# Side-chain swaps in a nanobody against an ester cyclase

The starting design was a 118-residue nanobody, modelled against a helix, a loop and a strand of an ester cyclase from Pseudomonadota. The structures and binding outcomes described here came from computation, and none was measured.

Target sequence: MLAPSWEDIPLAPGQAAGPEGIKPIIRMLAQAFPDVQIVVHDMIQELGRIAARAEISGTHLCEIFGIAPTGKKVSFRLHEFHVLEDGRLITTWHMEDWFGLFLQLGQFPPQA

Starting nanobody: QVQLVETGGGLVQAGGSLRLSCATSGFNIEDYNLGWYRQAPGKERELVASIFDTGSTPYADSVKGRFTISRDNAKNTISLEMNSLKPDDTAVYYCNIKDVYEINYHNWGQGTQVTVSS

Structure prediction before any mutation:
Amino acid sequence: MLAPSWEDIPLAPGQAAGPEGIKPIIRMLAQAFPDVQIVVHDMIQELGRIAARAEISGTHLCEIFGIAPTGKKVSFRLHEFHVLEDGRLITTWHMEDWFGLFLQLGQFPPQA
Amino acid sequence: QVQLVETGGGLVQAGGSLRLSCATSGFNIEDYNLGWYRQAPGKERELVASIFDTGSTPYADSVKGRFTISRDNAKNTISLEMNSLKPDDTAVYYCNIKDVYEINYHNWGQGTQVTVSS
């Protein structure tokens, strides 16, 4: 559960702060990949902190990042660190393997 | 209690048509992303078509132009019209509800068998 003051770090371009700001990002992912899933492969929890090693997967069926739908099944990594206070997430540091995604979608090298 | 019931499956000749229906209860479907999936023997369940709460309707490349997903919010039903059926379309078809803000939330129906003979 996200605290009202929750910080998503970094924010995507145009993302508003806080729990309401992540909702358009989630909707964008779910529209581009209607079968999108996140699988947590590994998790370490200690003293109000959580580290998660996860993977995002789906089928690319709608435009995202200016890339027309390719129909390809993709899988790319998501690593997150969270800070908890009073049973709520107050901060999430996240890193997605966007380069891996773009390779699977045929975007690298750009001349291809 | 959320329930999803698929109907309309059966045996059909290649080139034929079927209309699948999914009756839903226990919630309003207009606030969810809705979909049809299929699973052939020995294969993973795959997305066939989706309809978003916004009305957008993406299709898998293998069915595009042949299948049409629709919804009737008043009747709480989701439909899949399947035309120009091929033997490769043979599978159990499932309807599905997904929360627009929870990536991993899915609610599945029981499935209906579609068999396309050559």
């Amino acid at each position: 559960m996200l605290a009202p003051s929750w910080e998503d770090i970094p924010l995507a371009p145009g993302q508003a702060a806080g729990p309401e700001g992540i909702k358009p990002i989630i909707r964008m992912l779910a529209q581009a990949f209607p079968d999108v899933q996140i699988v947590v492969h590994d998790m370490i929890q200690e003293l109000g902190r959580i580290a998660a090693r996860a993977e995002i997967s789906g089928t690319h069926l709608c435009e995202i990042f200016g890339i027309a739908p390719t129909g390809k099944k993709v899988s790319f990594r998501l690593h997150e660190f969270h800070v908890l206070e009073d049973g709520r997430l107050i901060t999430t540091w996240h890193m997605e393997d966007w380069f891996g995604l773009f390779l699977q979608l045929g975007q690298f090298p750009p001349q291809a | 209690q959320v329930q999803l019931v698929e109907t309309g499956g059966g045996l059909v000749q290649a080139g034929g048509s079927l209309r699948l229906s999914c009756a839903t209860s226990g919630f309003n479907i207009e606030d969810y992303n809705l979909g049809w999936y299929r699973q052939a023997p020995g294969k993973e369940r795959e997305l066939v078509a989706s309809i978003f709460d916004t009305g957008s309707t993406p299709y898998a490349d293998s069915v595009k132009g042949r299948f049409t997903i629709s919804r009737d919010n008043a009747k709480n039903t989701i439909s899949l019209e399947m035309n120009s059926l091929k033997p490769d379309d043979t599978a159990v078809y499932y309807c599905n509800i997904k929360d627009v803000y929870e990536i991993n939330y899915h609610n599945w129906g029981q499935g209906t068998q579609v068999t396309v003979s050559s």

Numbering is sequential along each chain, with no antibody scheme applied. The binder's framework residues Y37 and L47 rested on the target loop around P34 and D35. CDR2 covered P34 and the helix bearing target R27, A30 and Q31, while CDR3 reached from target K23 to the strand at I38. Every swap below is in the binder, and each variant was built from, and compared with, the best design so far.

## N33→K and T54→K

N33 in CDR1 grazed target A30, and T54 in CDR2 grazed R27 and Q31. Making both lysine was predicted to diminish binding, and no reliable pose emerged. Added positive charge near R27 may have been unwelcome, though neither swap was tested alone.

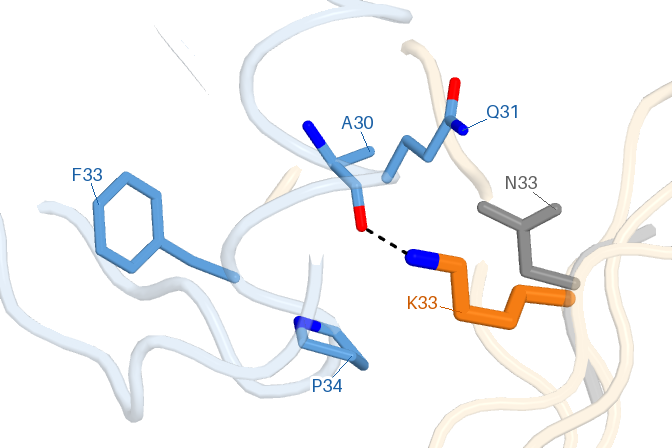
N33→K near target A30, Q31, F33 and P34, with the old side chain gray, the new one orange and target residues blue. Each close-up shows one of several predicted models, with close polar atoms joined by dashes; the text goes by what most predictions agree on, which may be fewer bonds.

## N104→W

N104 in CDR3 lay against target I38 and hydrogen-bonded to its backbone. Tryptophan here was expected to hurt, and the complex could not be modelled confidently. A bulky indole probably could not reproduce the small amide's bond to the strand.

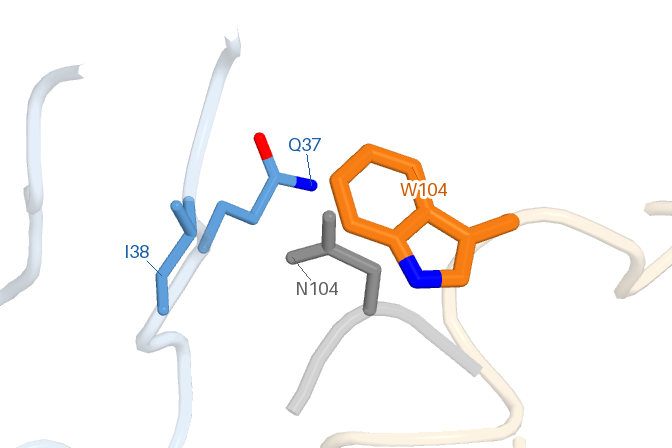
N104→W beside target Q37 and I38, overlaid on the earlier pose.

## F52→R and N104→G

F52 in CDR2 covered target A30, Q31 and P34, while N104 held the I38 backbone. With arginine and glycine in their places, the predicted effect was negative and the pose uncertain. Losing either the aromatic cover or the amide could explain this.

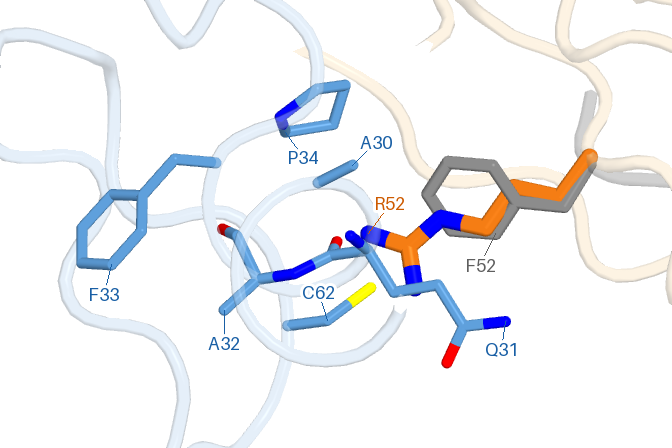
F52→R near target A30 to P34 and C62, overlaid on the earlier pose.

## K98→V

K98 in CDR3 donated a hydrogen bond to the backbone of target V36. Valine was predicted to be deleterious and gave no dependable pose. The site appeared to need a long hydrogen-bond donor, and valine is short and nonpolar.

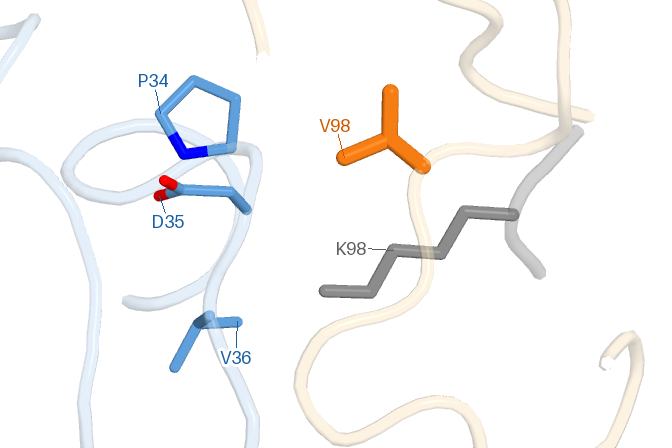
K98→V beside target P34, D35 and V36, overlaid on the earlier pose.

## Y101→E and N104→W

Y101 in CDR3 leaned on target K23, and N104 bonded to I38. The glutamate and tryptophan variant was inferior by the score, with no convincing placement. Because N104→W had already been unfavorable alone, this said little about glutamate.

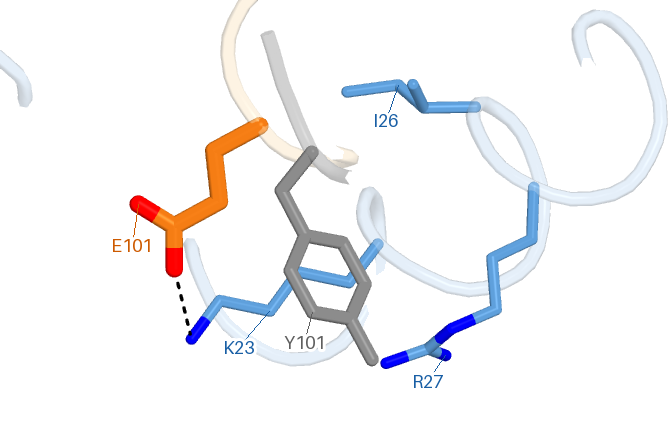
Y101→E near target K23, I26 and R27.

## S50→D

S50 in CDR2 sat against target P34. Swapping it for aspartate was expected to hurt, and the pose became uncertain. A carboxylate pressed against a proline ring would probably shed water without gaining a partner.

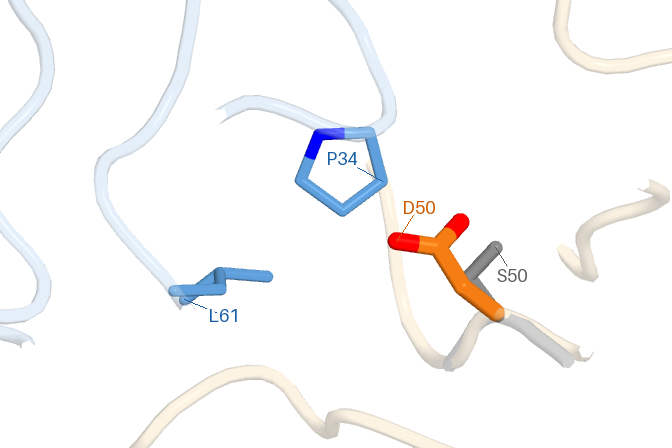
S50→D near target P34 and L61, overlaid on the earlier pose.

## N33→V and K98→T

N33 only brushed target A30, whereas K98 bonded to the V36 backbone. Valine and threonine together were predicted to diminish binding and left no trustworthy pose. Threonine can donate a hydrogen bond but may have been too short, although N33→V could also have contributed.

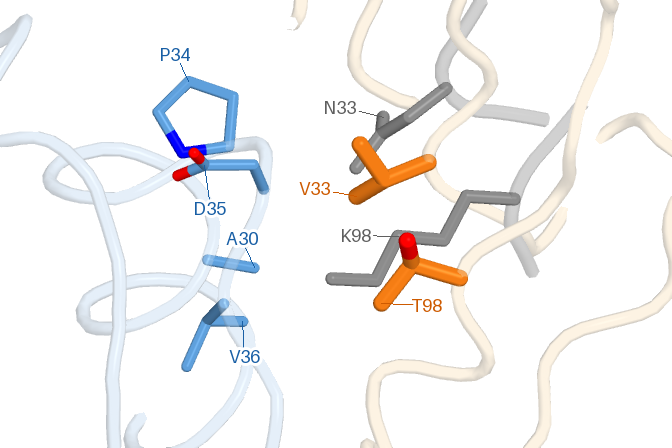
K98→T and N33→V near target A30, P34, D35 and V36.

## K98→R and I103→P

K98 bonded to target V36, and I103 in CDR3 spread across I26, V36, Q37 and I38. Arginine and proline were predicted to boost binding greatly, and both were carried forward.

R98 bonded to the backbones of both P34 and V36 and lay against D35. P103 touched only I26 and V36. Arginine's guanidinium group can bridge neighboring carbonyls, and proline may have stiffened CDR3, but their contributions could not be separated.

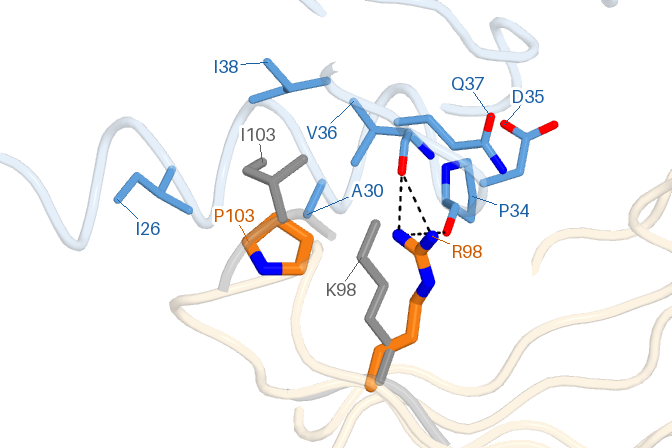
I103→P and K98→R near target I26, A30 and P34 to I38.

## F52→K and R98→N

F52 now covered target A30, Q31, P34 and C62, and R98 gripped the loop backbone. Lysine and asparagine had a strongly negative predicted effect, with no reliable pose. The pair removed both a ring and a long donor, and either loss might have sufficed.

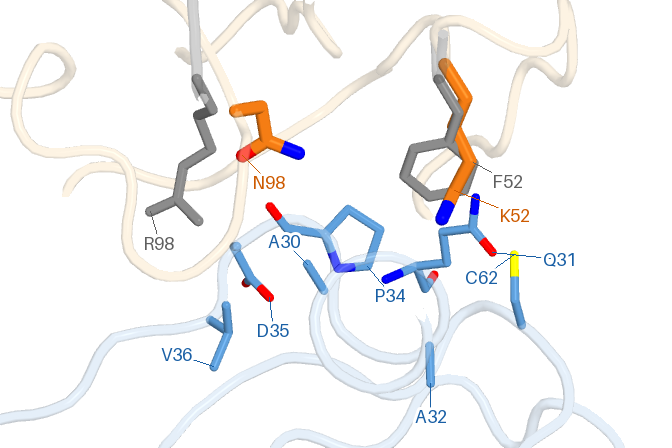
F52→K and R98→N near target A30, Q31, P34, V36 and C62, overlaid on the earlier pose.

## Y59→H and Y101→R

Y59 in CDR2 skimmed target L61, while Y101 now rested on both K23 and R27. Histidine and arginine were predicted to be highly deleterious, and the nanobody could not be placed confidently. Repulsion between R101 and the two basic target residues was plausible, though not isolated.

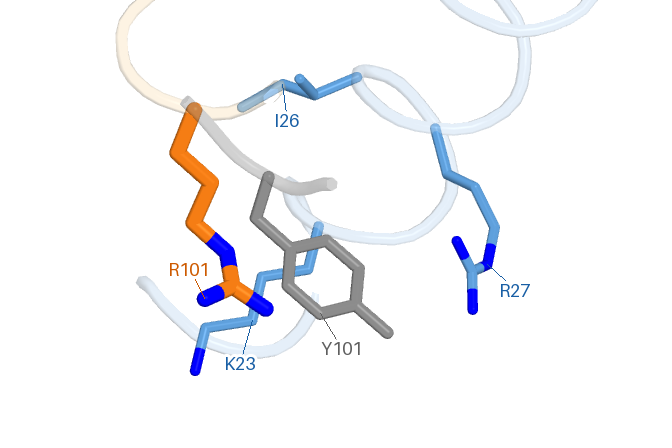
Y101→R near target K23, I26 and R27.

## Y101→D

The Y101 ring, lying on target K23 and R27, was replaced by aspartate. This variant was inferior by the score. D101 still touched K23 and formed salt bridges with both residues. Exposed charge pairs apparently did not make up for a ring lying along their aliphatic stems.

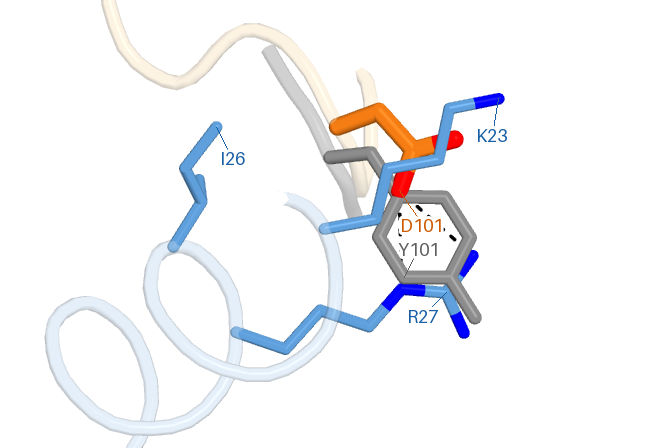
Y101→D near target K23, I26 and R27.

## D53→W and Y101→R

D53 in CDR2 formed a salt bridge with target R27, which Y101 also touched. Tryptophan and arginine were expected to hurt badly, and no credible pose remained. Removing an acid while adding a base probably made this positive patch a poor match.

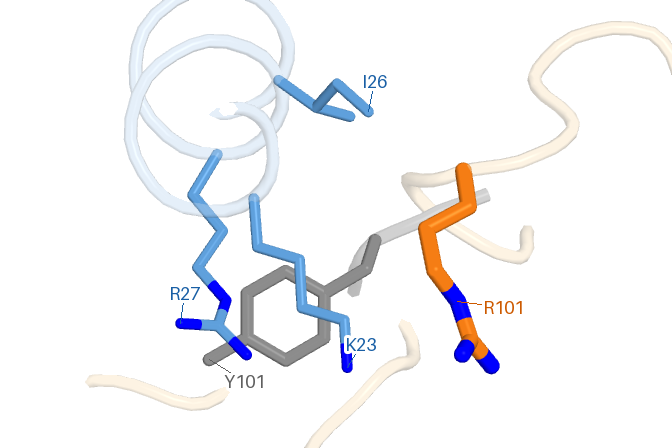
Y101→R, one of the two swaps, beside target K23, I26 and R27.

## Y101→K

Lysine alone replaced the ring resting on target K23 and R27. It was predicted to diminish binding sharply and yielded no dependable pose. Aspartate had also removed the ring at a smaller cost, which suggested an extra penalty for positive charge.

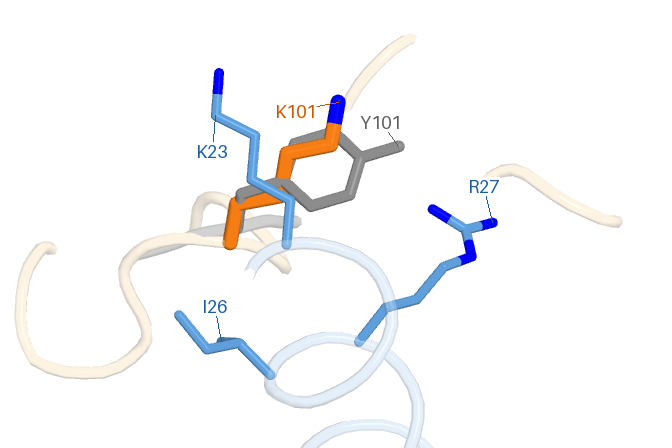
Y101→K near target K23, I26 and R27.

## Y101→F and H106→N

Y101 lay on target K23 and R27, while H106 in CDR3 had no lasting target contact. Phenylalanine and asparagine were predicted to be beneficial, and this became the best design so far.

F101 kept both contacts, and N106 stayed clear of the target. The tyrosine hydroxyl thus seemed dispensable, but the contacts did not reveal which swap helped or why.

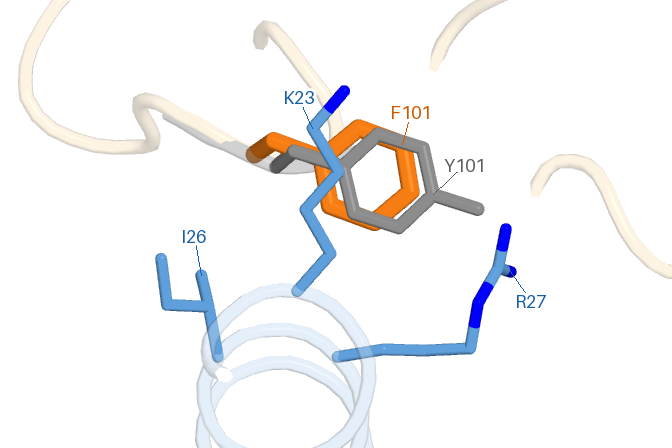
Y101→F near target K23, I26 and R27.

## D53→L and Y59→S

D53 paired with target R27, and Y59 lightly touched L61. With leucine and serine, the predicted effect was strongly negative and the pose unreliable. Leucine resembles aspartate in shape but cannot form a salt bridge, a likely cost, though Y59→S may have added to it.

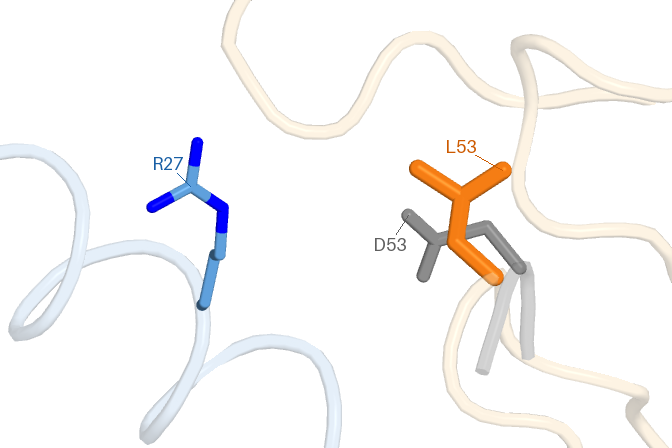
D53→L beside target R27.

## Y59→N and N104→Y

Y59 grazed target L61, and N104 bonded to the I38 backbone. The asparagine and tyrosine variant was far inferior by the score.

N59 still grazed L61, but Y104 made no steady contact. Binder S50, V100 and F101 gained contacts with target P34, A30 and I26, respectively, while P58 left P34 and P103 left I26 and V36. Losing the strand bond may have let CDR3 shift, although the swaps were not separated.

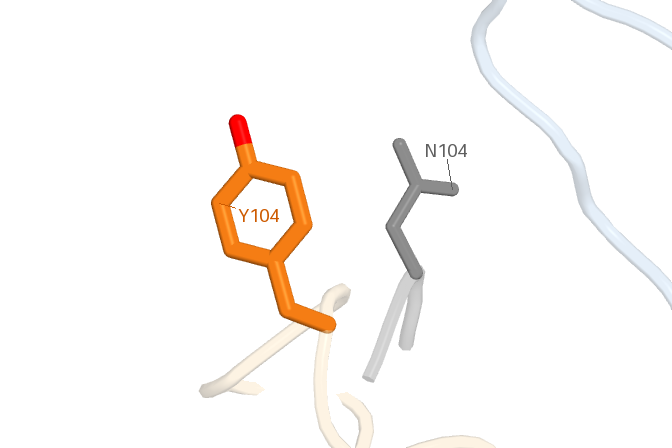
N104→Y, with the old binder overlaid on the new pose and no target residue close enough to draw.

## S56→G

S56 in CDR2 had no persistent contact with the target. Glycine was expected to help, and the swap was kept.

G56 made no steady contact either, but binder T54 gained a hydrogen bond to target Q31, and the bond from R98 to the P34 backbone, evidently unsteady in the preceding design, returned. Glycine's backbone freedom may have let CDR2 settle more closely.

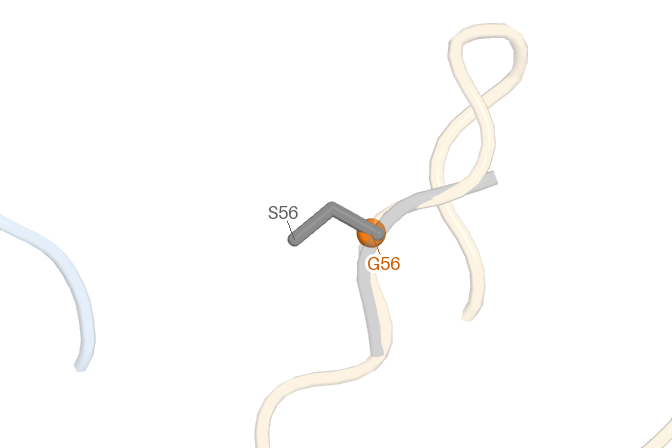
S56→G, with no target residue close enough to draw.

## P58→F and R98→V

P58 in CDR2 nestled against target L61 and C62, while R98 bonded to P34 and V36. Phenylalanine and valine were predicted to be severely deleterious, leaving no convincing pose. Valine at 98 had been unfavorable before, so the ring at 58 could not be judged.

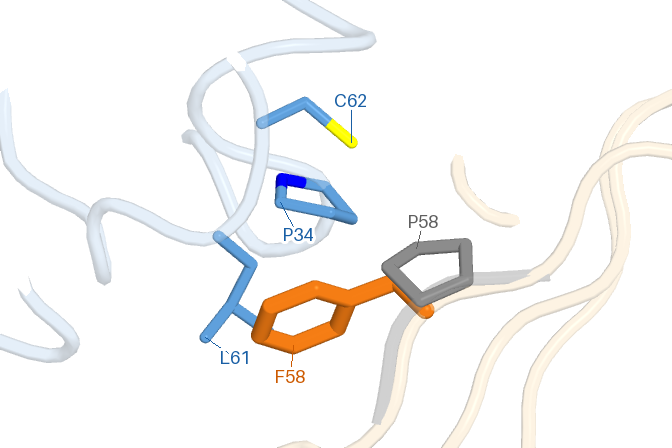
P58→F near target P34, L61 and C62, overlaid on the earlier pose.

## D53→I and F101→L

D53 paired with target R27, and F101 lay across K23 and R27. Isoleucine and leucine were expected to hurt greatly, and the pose was again uncertain. R27 would have lost both its counter-charge and its aromatic neighbor, and either could have mattered.

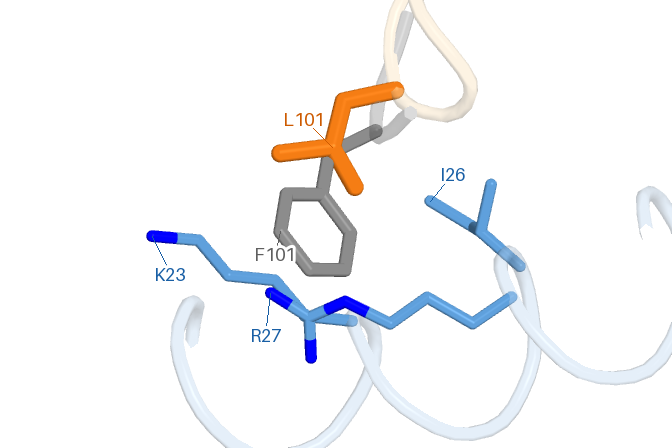
F101→L near target K23, I26 and R27.

## What the target wants from a binder

The best design overall carried S56→G, K98→R, Y101→F, I103→P and H106→N. It was far superior to the start by the score, and its interface was modelled with confidence.

Final nanobody: QVQLVETGGGLVQAGGSLRLSCATSGFNIEDYNLGWYRQAPGKERELVASIFDTGGTPYADSVKGRFTISRDNAKNTISLEMNSLKPDDTAVYYCNIRDVFEPNYNNWGQGTQVTVSS

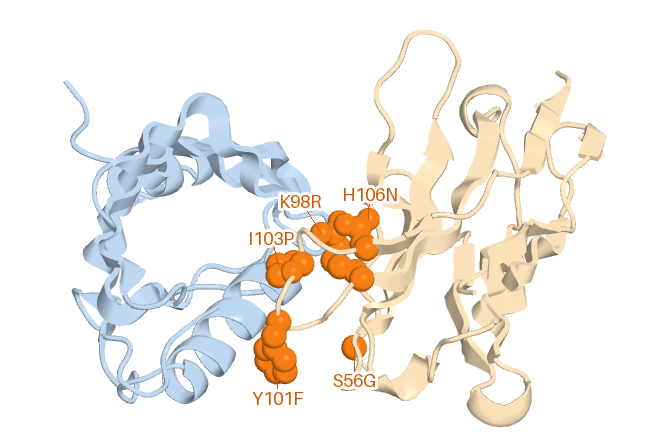
The final complex, with the target pale blue, the binder pale orange and the changed side chains as orange spheres.

The predictions favored hydrogen bonds to the target's exposed backbone: a long donor at binder position 98, preferably arginine, for P34 and V36, and asparagine at 104 for I38. At the basic helix, they favored an aromatic ring at 101 across target K23 and R27, with aspartate at 53 pairing with R27.

Around target P34, L61 and C62, the favored design kept largely nonpolar cover from binder Y37, L47, F52 and P58, while P103 sat on target I26 and V36. Glycine at 56 seemed to help indirectly, letting T54 reach target Q31. The evidence for 52, 53, 58 and 103 came only from paired swaps, and 37 and 47 were never varied.

The predictions argued against short side chains at 98, bulky rings at 104, an acid at 50, and charge at 101, especially positive charge. New salt bridges alone did not make a better design here.